The target is a bacterial ATPase.

Target sequence: MPGNQYTYSRFIYADADKIYRALTEPGALKTWRVPGEMTAAIHSFQLKVGGGYEMSLFYPGNDTLNTGKTRGKEDRFIARYLSLEVNRKVTEAIRFVTDQPGFEKEMIMEIELSPRANGTMVSITYKNLPEVINPEDNEIGTLSSLKKLAAYVA

Starting binder sequence: SIDDFTDDEARRLSLNPFFFLFPSFGGQGRFFRREYRRRSSRARTPRERRRAYLRALFALLEERFGFDDDEIVELLRRLARRR

Here is the predicted structure of the unmutated complex.
Amino acid sequence: MPGNQYTYSRFIYADADKIYRALTEPGALKTWRVPGEMTAAIHSFQLKVGGGYEMSLFYPGNDTLNTGKTRGKEDRFIARYLSLEVNRKVTEAIRFVTDQPGFEKEMIMEIELSPRANGTMVSITYKNLPEVINPEDNEIGTLSSLKKLAAYVA
Amino acid sequence: SIDDFTDDEARRLSLNPFFFLFPSFGGQGRFFRREYRRRSSRARTPRERRRAYLRALFALLEERFGFDDDEIVELLRRLARRR
Repeated sequence: MPGNQYTYSRFIYADADKIYRALTEPGALKTWRVPGEMTAAIHSFQLKVGGGYEMSLFYPGNDTLNTGKTRGKEDRFIARYLSLEVNRKVTEAIRFVTDQPGFEKEMIMEIELSPRANGTMVSITYKNLPEVINPEDNEIGTLSSLKKLAAYVA
Repeated sequence: SIDDFTDDEARRLSLNPFFFLFPSFGGQGRFFRREYRRRSSRARTPRERRRAYLRALFALLEERFGFDDDEIVELLRRLARRR
């Protein structure tokens, strides 16, 4: 029905400036941007429009495999900042680093912060989600990350 | 808890199986498929297979995505209603 846009939200009991810092600091990104029990590495980071970061996500129980013994146990993407609106909105173009078909075009992720009386409504909108990604799978991952963001800024 | 899910809810969740197909999310898909195969290996009826599917989904959400039981129940009921 709607185009390829999906939005997920969570109310977080923290001010928008604290949340914005967690969206834009590499240490914070490594903590909350990874779903569940995954771990992360940031290979590069530049906080400006046209900059961005490259991140790898590693599955639990396979950490000894980071030596390259099982390449299929690492998720990797490059995020480019399209917009950085301090304390209000971060927009990223995300390219997945993979040879698999269906991941050729960039996905857009917009994170919007809407202040409320005792916290902030955080909304994440995806545009151009690759068709090979099940939207409900993406929802689960996003809600997991939002839960971790809430815990990080608490 | 998982025991509160009806067979109809389990059936609805299984109509469009979750596909953790993004290559990097392949580990989540492999985890789910292993859990489902293990739990369904002794299933003799469609109802038992749907229950095995639900339990594998619970295991994935708890162990790989960090949700607690109440969060999983709420999320899965919402998704079941959508289907």

All structures and binding outcomes here are computed predictions, not experimental measurements.

## Step 1: Thr45

Against the target, the binder with threonine 45 mutated to serine is predicted to perform on a par with the starting design, which remains the baseline. Neither side chain makes steady target contact from this loop.

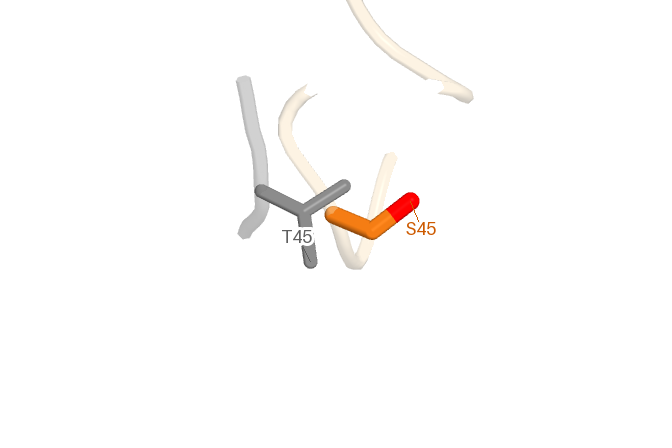
Threonine 45 to serine, with the old side chain gray, the new one orange and no target residue (blue in later close-ups) near enough to draw. These views use one predicted model apiece and draw its polar contacts as dashes; the discussion ignores those that don't recur across predictions.

## Step 2: Arg82

With arginine 82 mutated to asparagine, predicted binding holds steady, and the baseline stands. This helix 4 position loses its salt bridge to target Glu139, which appears dispensable on its own.

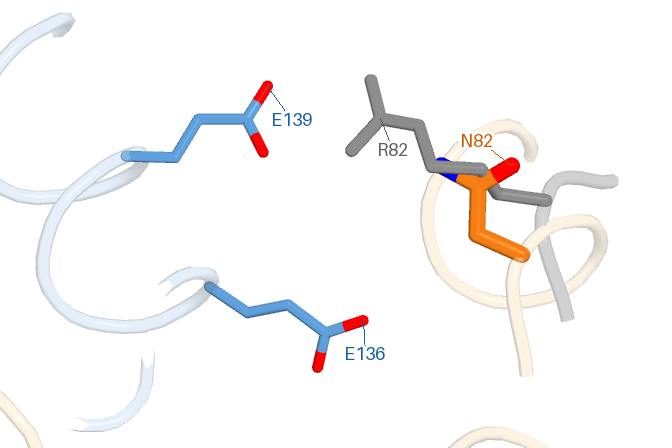
Arginine 82 to asparagine, with target Glu136 and Glu139.

## Step 3: Gln28

Following mutation of glutamine 28 to leucine, the target is expected to be bound about as well as by the baseline, which is retained. Gln28 in helix 2 rests against target Tyr59, whereas leucine only grazes Tyr59 and Met38. New packing by binder Pro23 and Phe25 may compensate.

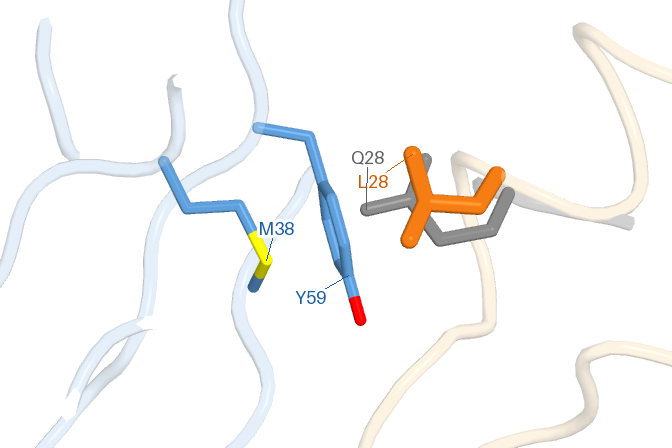
Glutamine 28 to leucine, with target Met38 and Tyr59.

## Step 4: Leu79

Mutating leucine 79 to phenylalanine improves predicted target engagement, and this design becomes the baseline. Leucine in helix 4 packs against target Glu136 alone, while phenylalanine also reaches Glu139 and Ile140. The larger ring probably covers more nonpolar surface on this target helix, including the carbon stems of the glutamates.

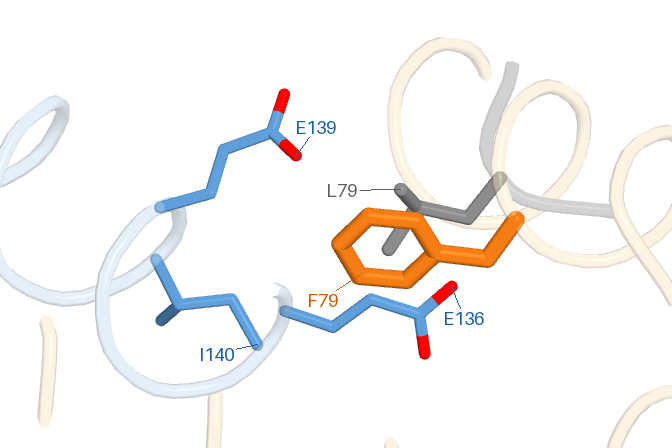
Leucine 79 to phenylalanine, with target Glu136, Glu139 and Ile140.

## Step 5: Phe19 and Phe67

The form combining phenylalanine 19 to tyrosine with phenylalanine 67 to histidine is predicted to perform far worse than the baseline and is dropped. In the baseline, these loop residues cover target Ile140 (Phe19) and Leu143 and Ser144 (Phe67). The variant cannot be placed reliably on the target. More polar rings may suit this surface poorly, but neither mutation is isolated.

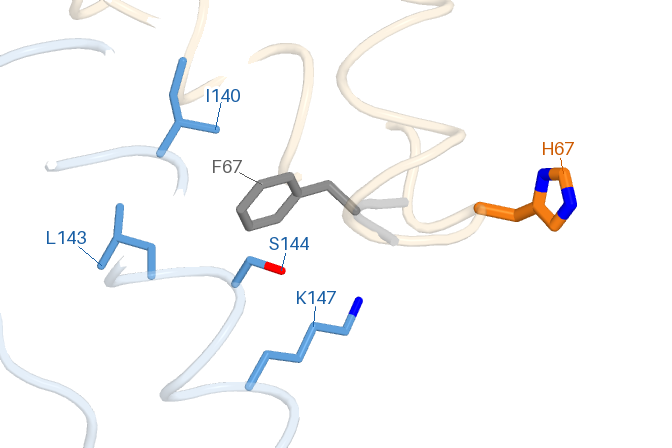
Phenylalanine 67 to histidine, overlaid on the earlier pose, with target Ile140, Leu143, Ser144 and Lys147.

## Step 6: Phe25

With phenylalanine 25 mutated to histidine, predicted binding is essentially unchanged, and the baseline stays. Phe25, in a loop, only brushes target Tyr59 and Asp75. Histidine packs against Tyr59, but binder Ser24 loses its backbone hydrogen bond to that residue, so the changes may cancel.

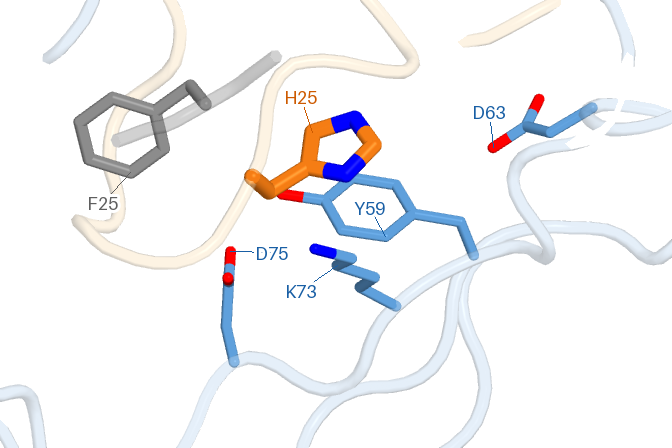
Phenylalanine 25 to histidine, with the old binder overlaid on the new pose, beside target Tyr59, Asp63, Lys73 and Asp75.

## Step 7: Phe65

After mutation of phenylalanine 65 to alanine, the target is expected to be bound less well than by the baseline, so phenylalanine stays. From helix 3, its ring contacts target Pro35, Ile140, Gly141 and Ser144. Alanine keeps only the backbone hydrogen bond to Ser144, probably leaving a nonpolar patch uncovered.

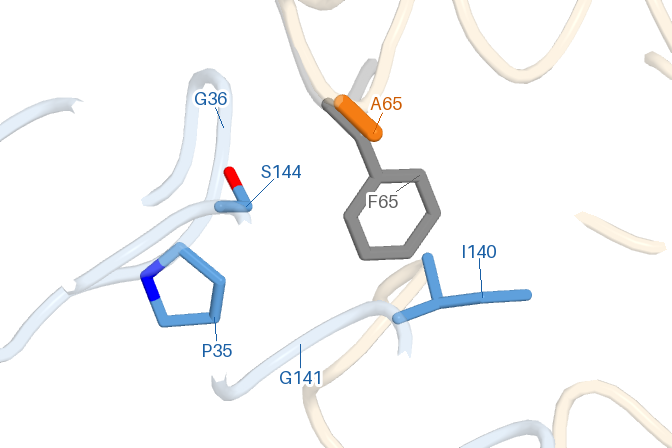
Phenylalanine 65 to alanine, with target Pro35, Gly36, Ile140, Gly141 and Ser144.

## Step 8: Phe79 and Arg83

Together, phenylalanine 79 to alanine and arginine 83 to asparagine greatly reduce predicted engagement, and both are discarded. Alanine gives up the ring's packing and only skims target Glu136, while the terminal asparagine loses the salt bridge to Glu136. Binder Phe65 also loses contact with target Gly141 and Ser144. The result is consistent with step 4, although either mutation could contribute.

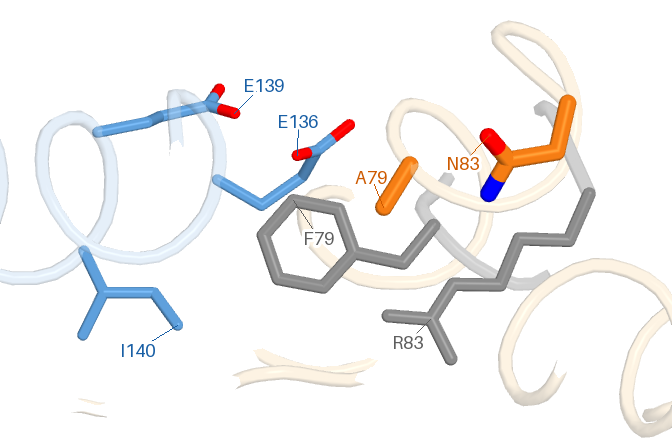
Phenylalanine 79 to alanine and arginine 83 to asparagine, with target Glu136, Glu139 and Ile140.

## Step 9: Leu75

The leucine 75 to tryptophan form is predicted to perform far worse than the baseline and is not kept. Leu75 in helix 4 lightly touches target Glu139, Ile140 and Leu143, and the variant has no reliable bound position. Tryptophan may be too bulky here, crowding the interface or the binder's own helices.

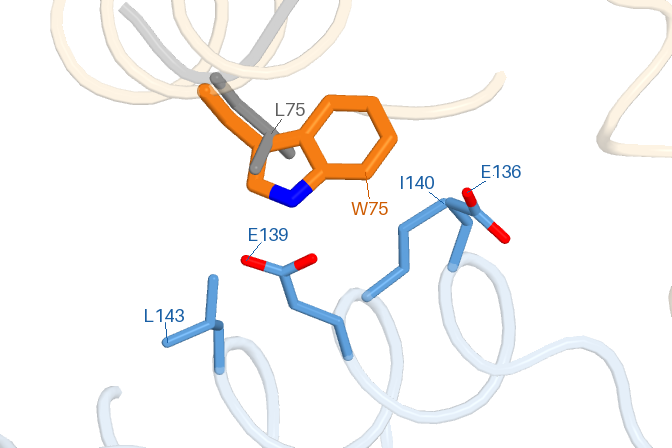
Leucine 75 to tryptophan, with target Glu136, Glu139, Ile140 and Leu143.

## Step 10: Arg78

With arginine 78 mutated to valine, predicted binding deteriorates, and the baseline is retained. Short, uncharged valine loses the salt bridge from helix 4 to target Glu139, and a new bridge from binder Arg82 to target Glu136 evidently does not compensate. Arg78 seems to matter more than Arg82, though valine's low helix propensity may also contribute.

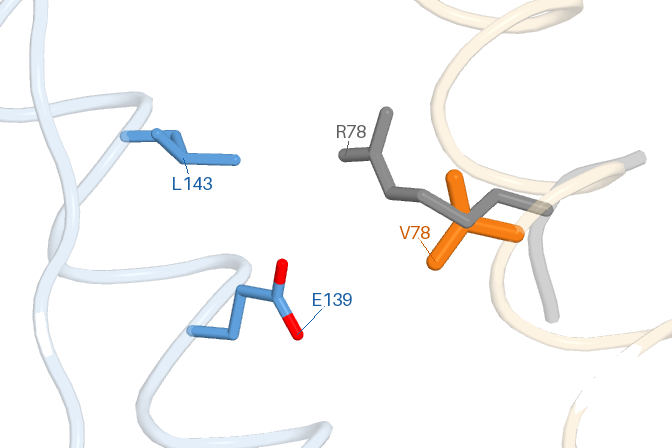
Arginine 78 to valine, with target Glu139 and Leu143.

## Step 11: Phe65

Following mutation of phenylalanine 65 to methionine, the target is expected to be bound about as well as by the baseline, which stands. Methionine loses packing against target Pro35, Gly141 and Ser144, but keeps Ile140 and the backbone hydrogen bond to Ser144. Taken with alanine's result, this suggests that reaching Ile140 matters more than aromaticity.

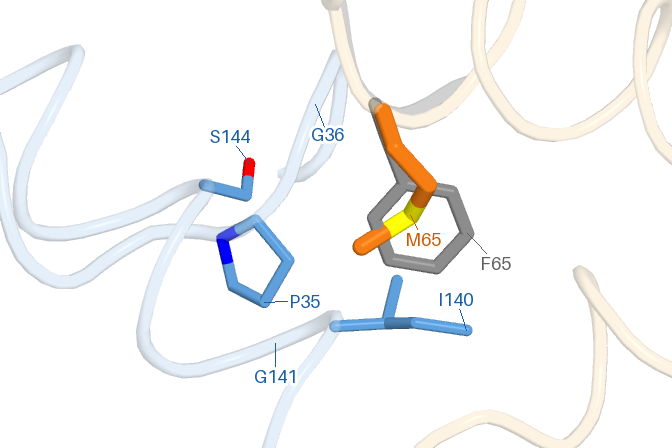
Phenylalanine 65 to methionine, with target Pro35, Gly36, Ile140, Gly141 and Ser144.

## Step 12: Leu61 and Arg64

Leucine 61 to isoleucine plus arginine 64 to tyrosine sharply reduces predicted engagement, and the pair is dropped. In helix 3, Leu61's packing against target Ile140 fades to a light touch. Tyr64 merely grazes target Gly36 and Glu37, losing arginine's packing on Pro60 and its backbone hydrogen bond to Glu37. Binder Gly66 also loses its bond to target Lys147. The helix may sit less well, with neither mutation singled out.

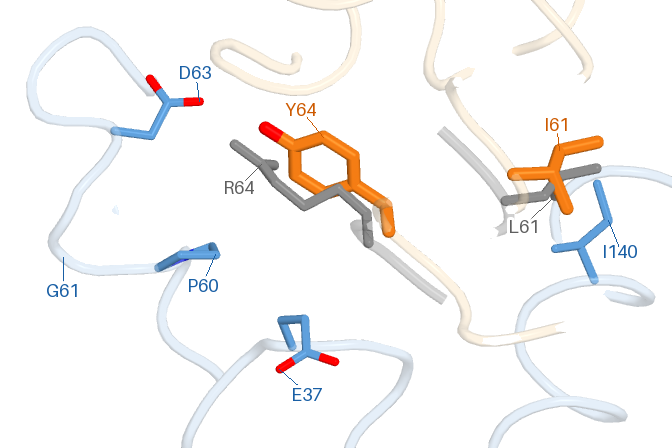
Leucine 61 to isoleucine and arginine 64 to tyrosine, with target Glu37, Pro60, Gly61, Asp63 and Ile140.

## Step 13: Gln28 and Arg83

The form carrying glutamine 28 to glutamate and arginine 83 to tyrosine is predicted to perform worse than the baseline and is set aside. Position 28 trades light contact with target Met38 and Tyr59 for light contact with Pro60, and tyrosine cannot replace the salt bridge to target Glu136. Both mutations make the binder more negative, which may be unfavorable against an acidic surface.

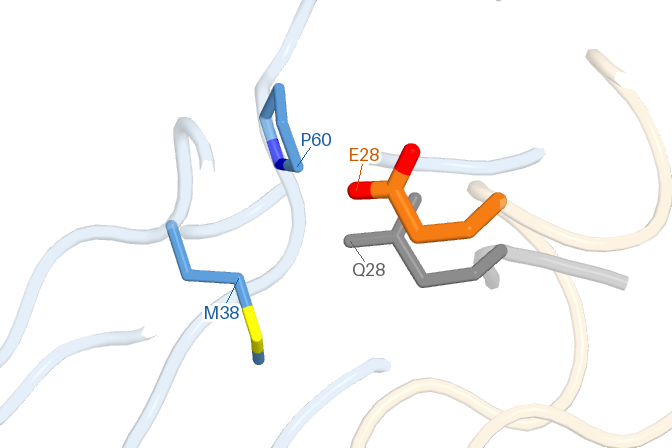
Glutamine 28 to glutamate, with target Met38 and Pro60.

## Step 14: Asn16 and Leu21

With asparagine 16 mutated to glutamine and leucine 21 to asparagine, predicted binding improves, and both enter the baseline. Neither original loop residue has steady target contact. Gln16 now brushes target Asn134, and Asn21 brushes Val132 and Ile133. Such light contacts do not explain the gain or show which mutation supplies it.

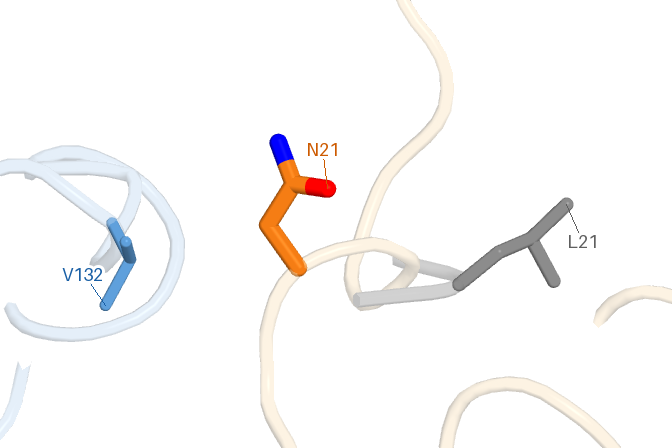
Leucine 21 to asparagine, with the old binder overlaid on the new pose, beside target Val132.

## Step 15: Gly26

Following mutation of glycine 26 to serine, the target is expected to be bound better than by the baseline, and serine is carried forward. This helix 2 position keeps its backbone hydrogen bond to target Tyr59 and adds backbone and side-chain bonds to Asp75. A small hydroxyl is a good partner for a carboxylate, and serine may also stiffen the backbone.

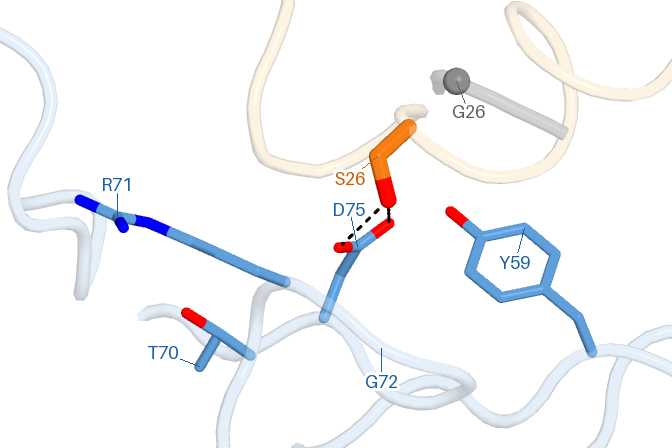
Glycine 26 to serine, with target Tyr59, Thr70, Arg71, Gly72 and Asp75.

## Step 16: Phe18

Mutating phenylalanine 18 to leucine reduces predicted engagement, so the baseline is kept. Leucine retains packing against target Ile140 and even adds Glu136 and Asp137. However, binder Phe20 replaces Phe19 against target Asp137 and Ile140, and binder Phe22 leaves target Phe96. The ring at 18 may hold this loop in a more favorable arrangement.

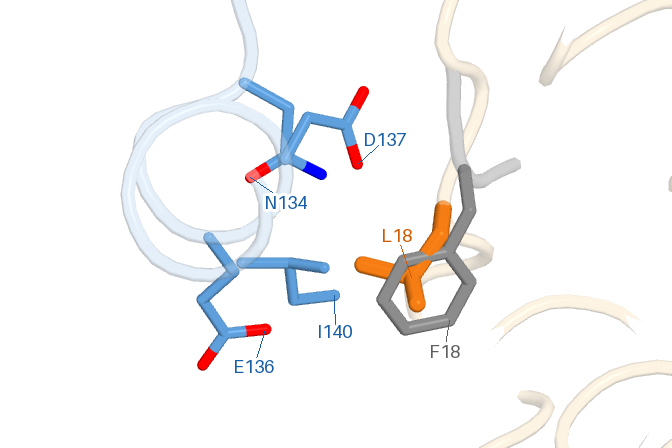
Phenylalanine 18 to leucine, with target Asn134, Glu136, Asp137 and Ile140.

## Step 17: Gln28 and Arg30

The form with glutamine 28 to aspartate and arginine 30 to glutamine is predicted to perform worse than the baseline and is dropped. Gln28 by now packs against target Met38 and Tyr59 and hydrogen-bonds to Tyr59, all of which the shorter aspartate loses. Also in helix 2, Gln30 rests on target Asp63 in place of arginine's bond to the Gly72 backbone. Either loss, or the more negative charge, could be responsible.

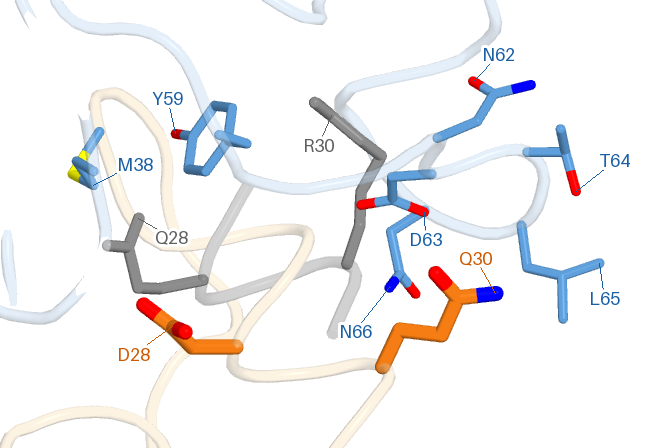
Glutamine 28 to aspartate and arginine 30 to glutamine, with target residues including Met38, Tyr59 and Asp63.

## Step 18: Phe19 and Arg82

With phenylalanine 19 mutated to histidine and arginine 82 to asparagine, predicted binding deteriorates, and neither is kept. His19 retains the backbone hydrogen bond to target Asp137 but loses packing against Asp137 and Ile140, while Asn82 loses the bridge to target Glu139. Asn82 alone is neutral in step 2, which points toward the more polar histidine, although that comparison uses an earlier baseline.

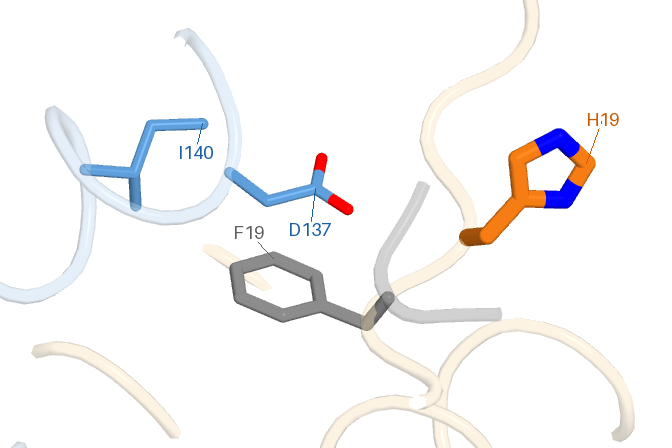
Phenylalanine 19 to histidine, with target Asp137 and Ile140.

## Step 19: Gly66

After mutation of glycine 66 to histidine, the target is expected to be bound less well than by the baseline, and glycine stays. Histidine keeps the backbone hydrogen bond to target Lys147 and adds packing against Glu37, but binder Phe19 loses its packing on target Asp137 and Ile140. The loop after helix 3 may need a backbone shape that glycine adopts more easily.

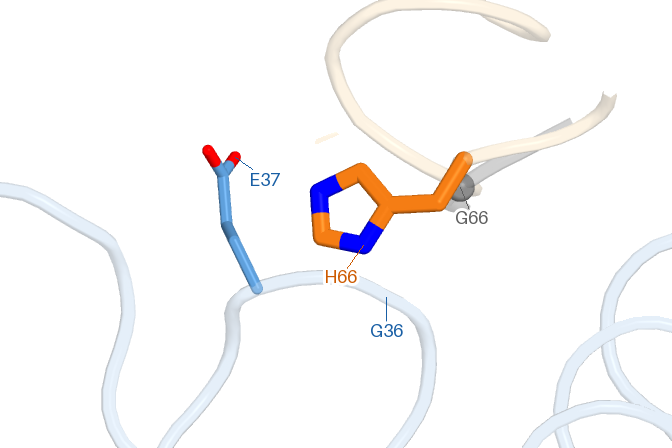
Glycine 66 to histidine, with target Gly36 and Glu37.

## Final design

The best design is the baseline from step 15, carrying leucine 79 to phenylalanine, asparagine 16 to glutamine, leucine 21 to asparagine and glycine 26 to serine. It is predicted to bind far better than the starting design, with a confidently modelled interface.

Final binder sequence: SIDDFTDDEARRLSLQPFFFNFPSFSGQGRFFRREYRRRSSRARTPRERRRAYLRALFALLEERFGFDDDEIVELLRRFARRR

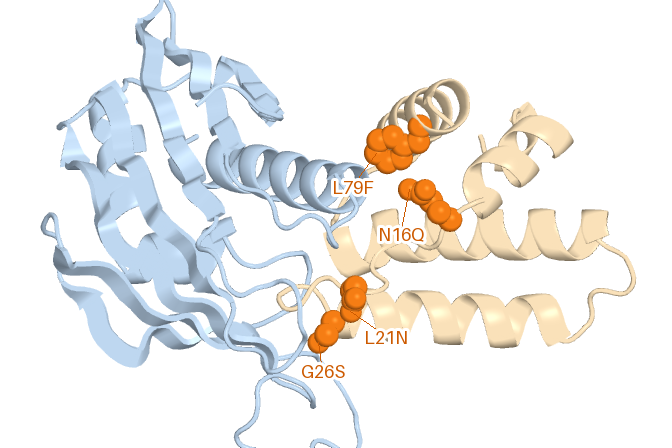
The final complex, with the target pale blue, the binder pale orange and the side chains that differ from the start as orange spheres.

The predictions favor nonpolar coverage of the target helix around Ile140, supplied by binder Phe18, Phe19, Leu61, Phe79 and either phenylalanine or methionine at 65, with Phe67 alongside. They also favor positive charge facing target Glu139 and Glu136, most clearly from binder Arg78. At target Tyr59 and Asp75, they favor hydrogen bonding through a small serine at binder position 26, with Gln28 and Arg30 retained nearby. Binder Gln16 and Asn21 are favored as a pair, and Phe22 and Pro23 cover the region around target Phe96, though these last two are never varied.

The predictions disfavor alanine at binder position 65, leucine at 18, tryptophan at 75, valine at 78 and histidine in place of Gly66. On the weaker evidence of paired mutations, they also disfavor more polar rings at 19 and 67, acidic residues at 28, alanine at 79, loss of Arg83, and isoleucine at 61 combined with tyrosine at 64.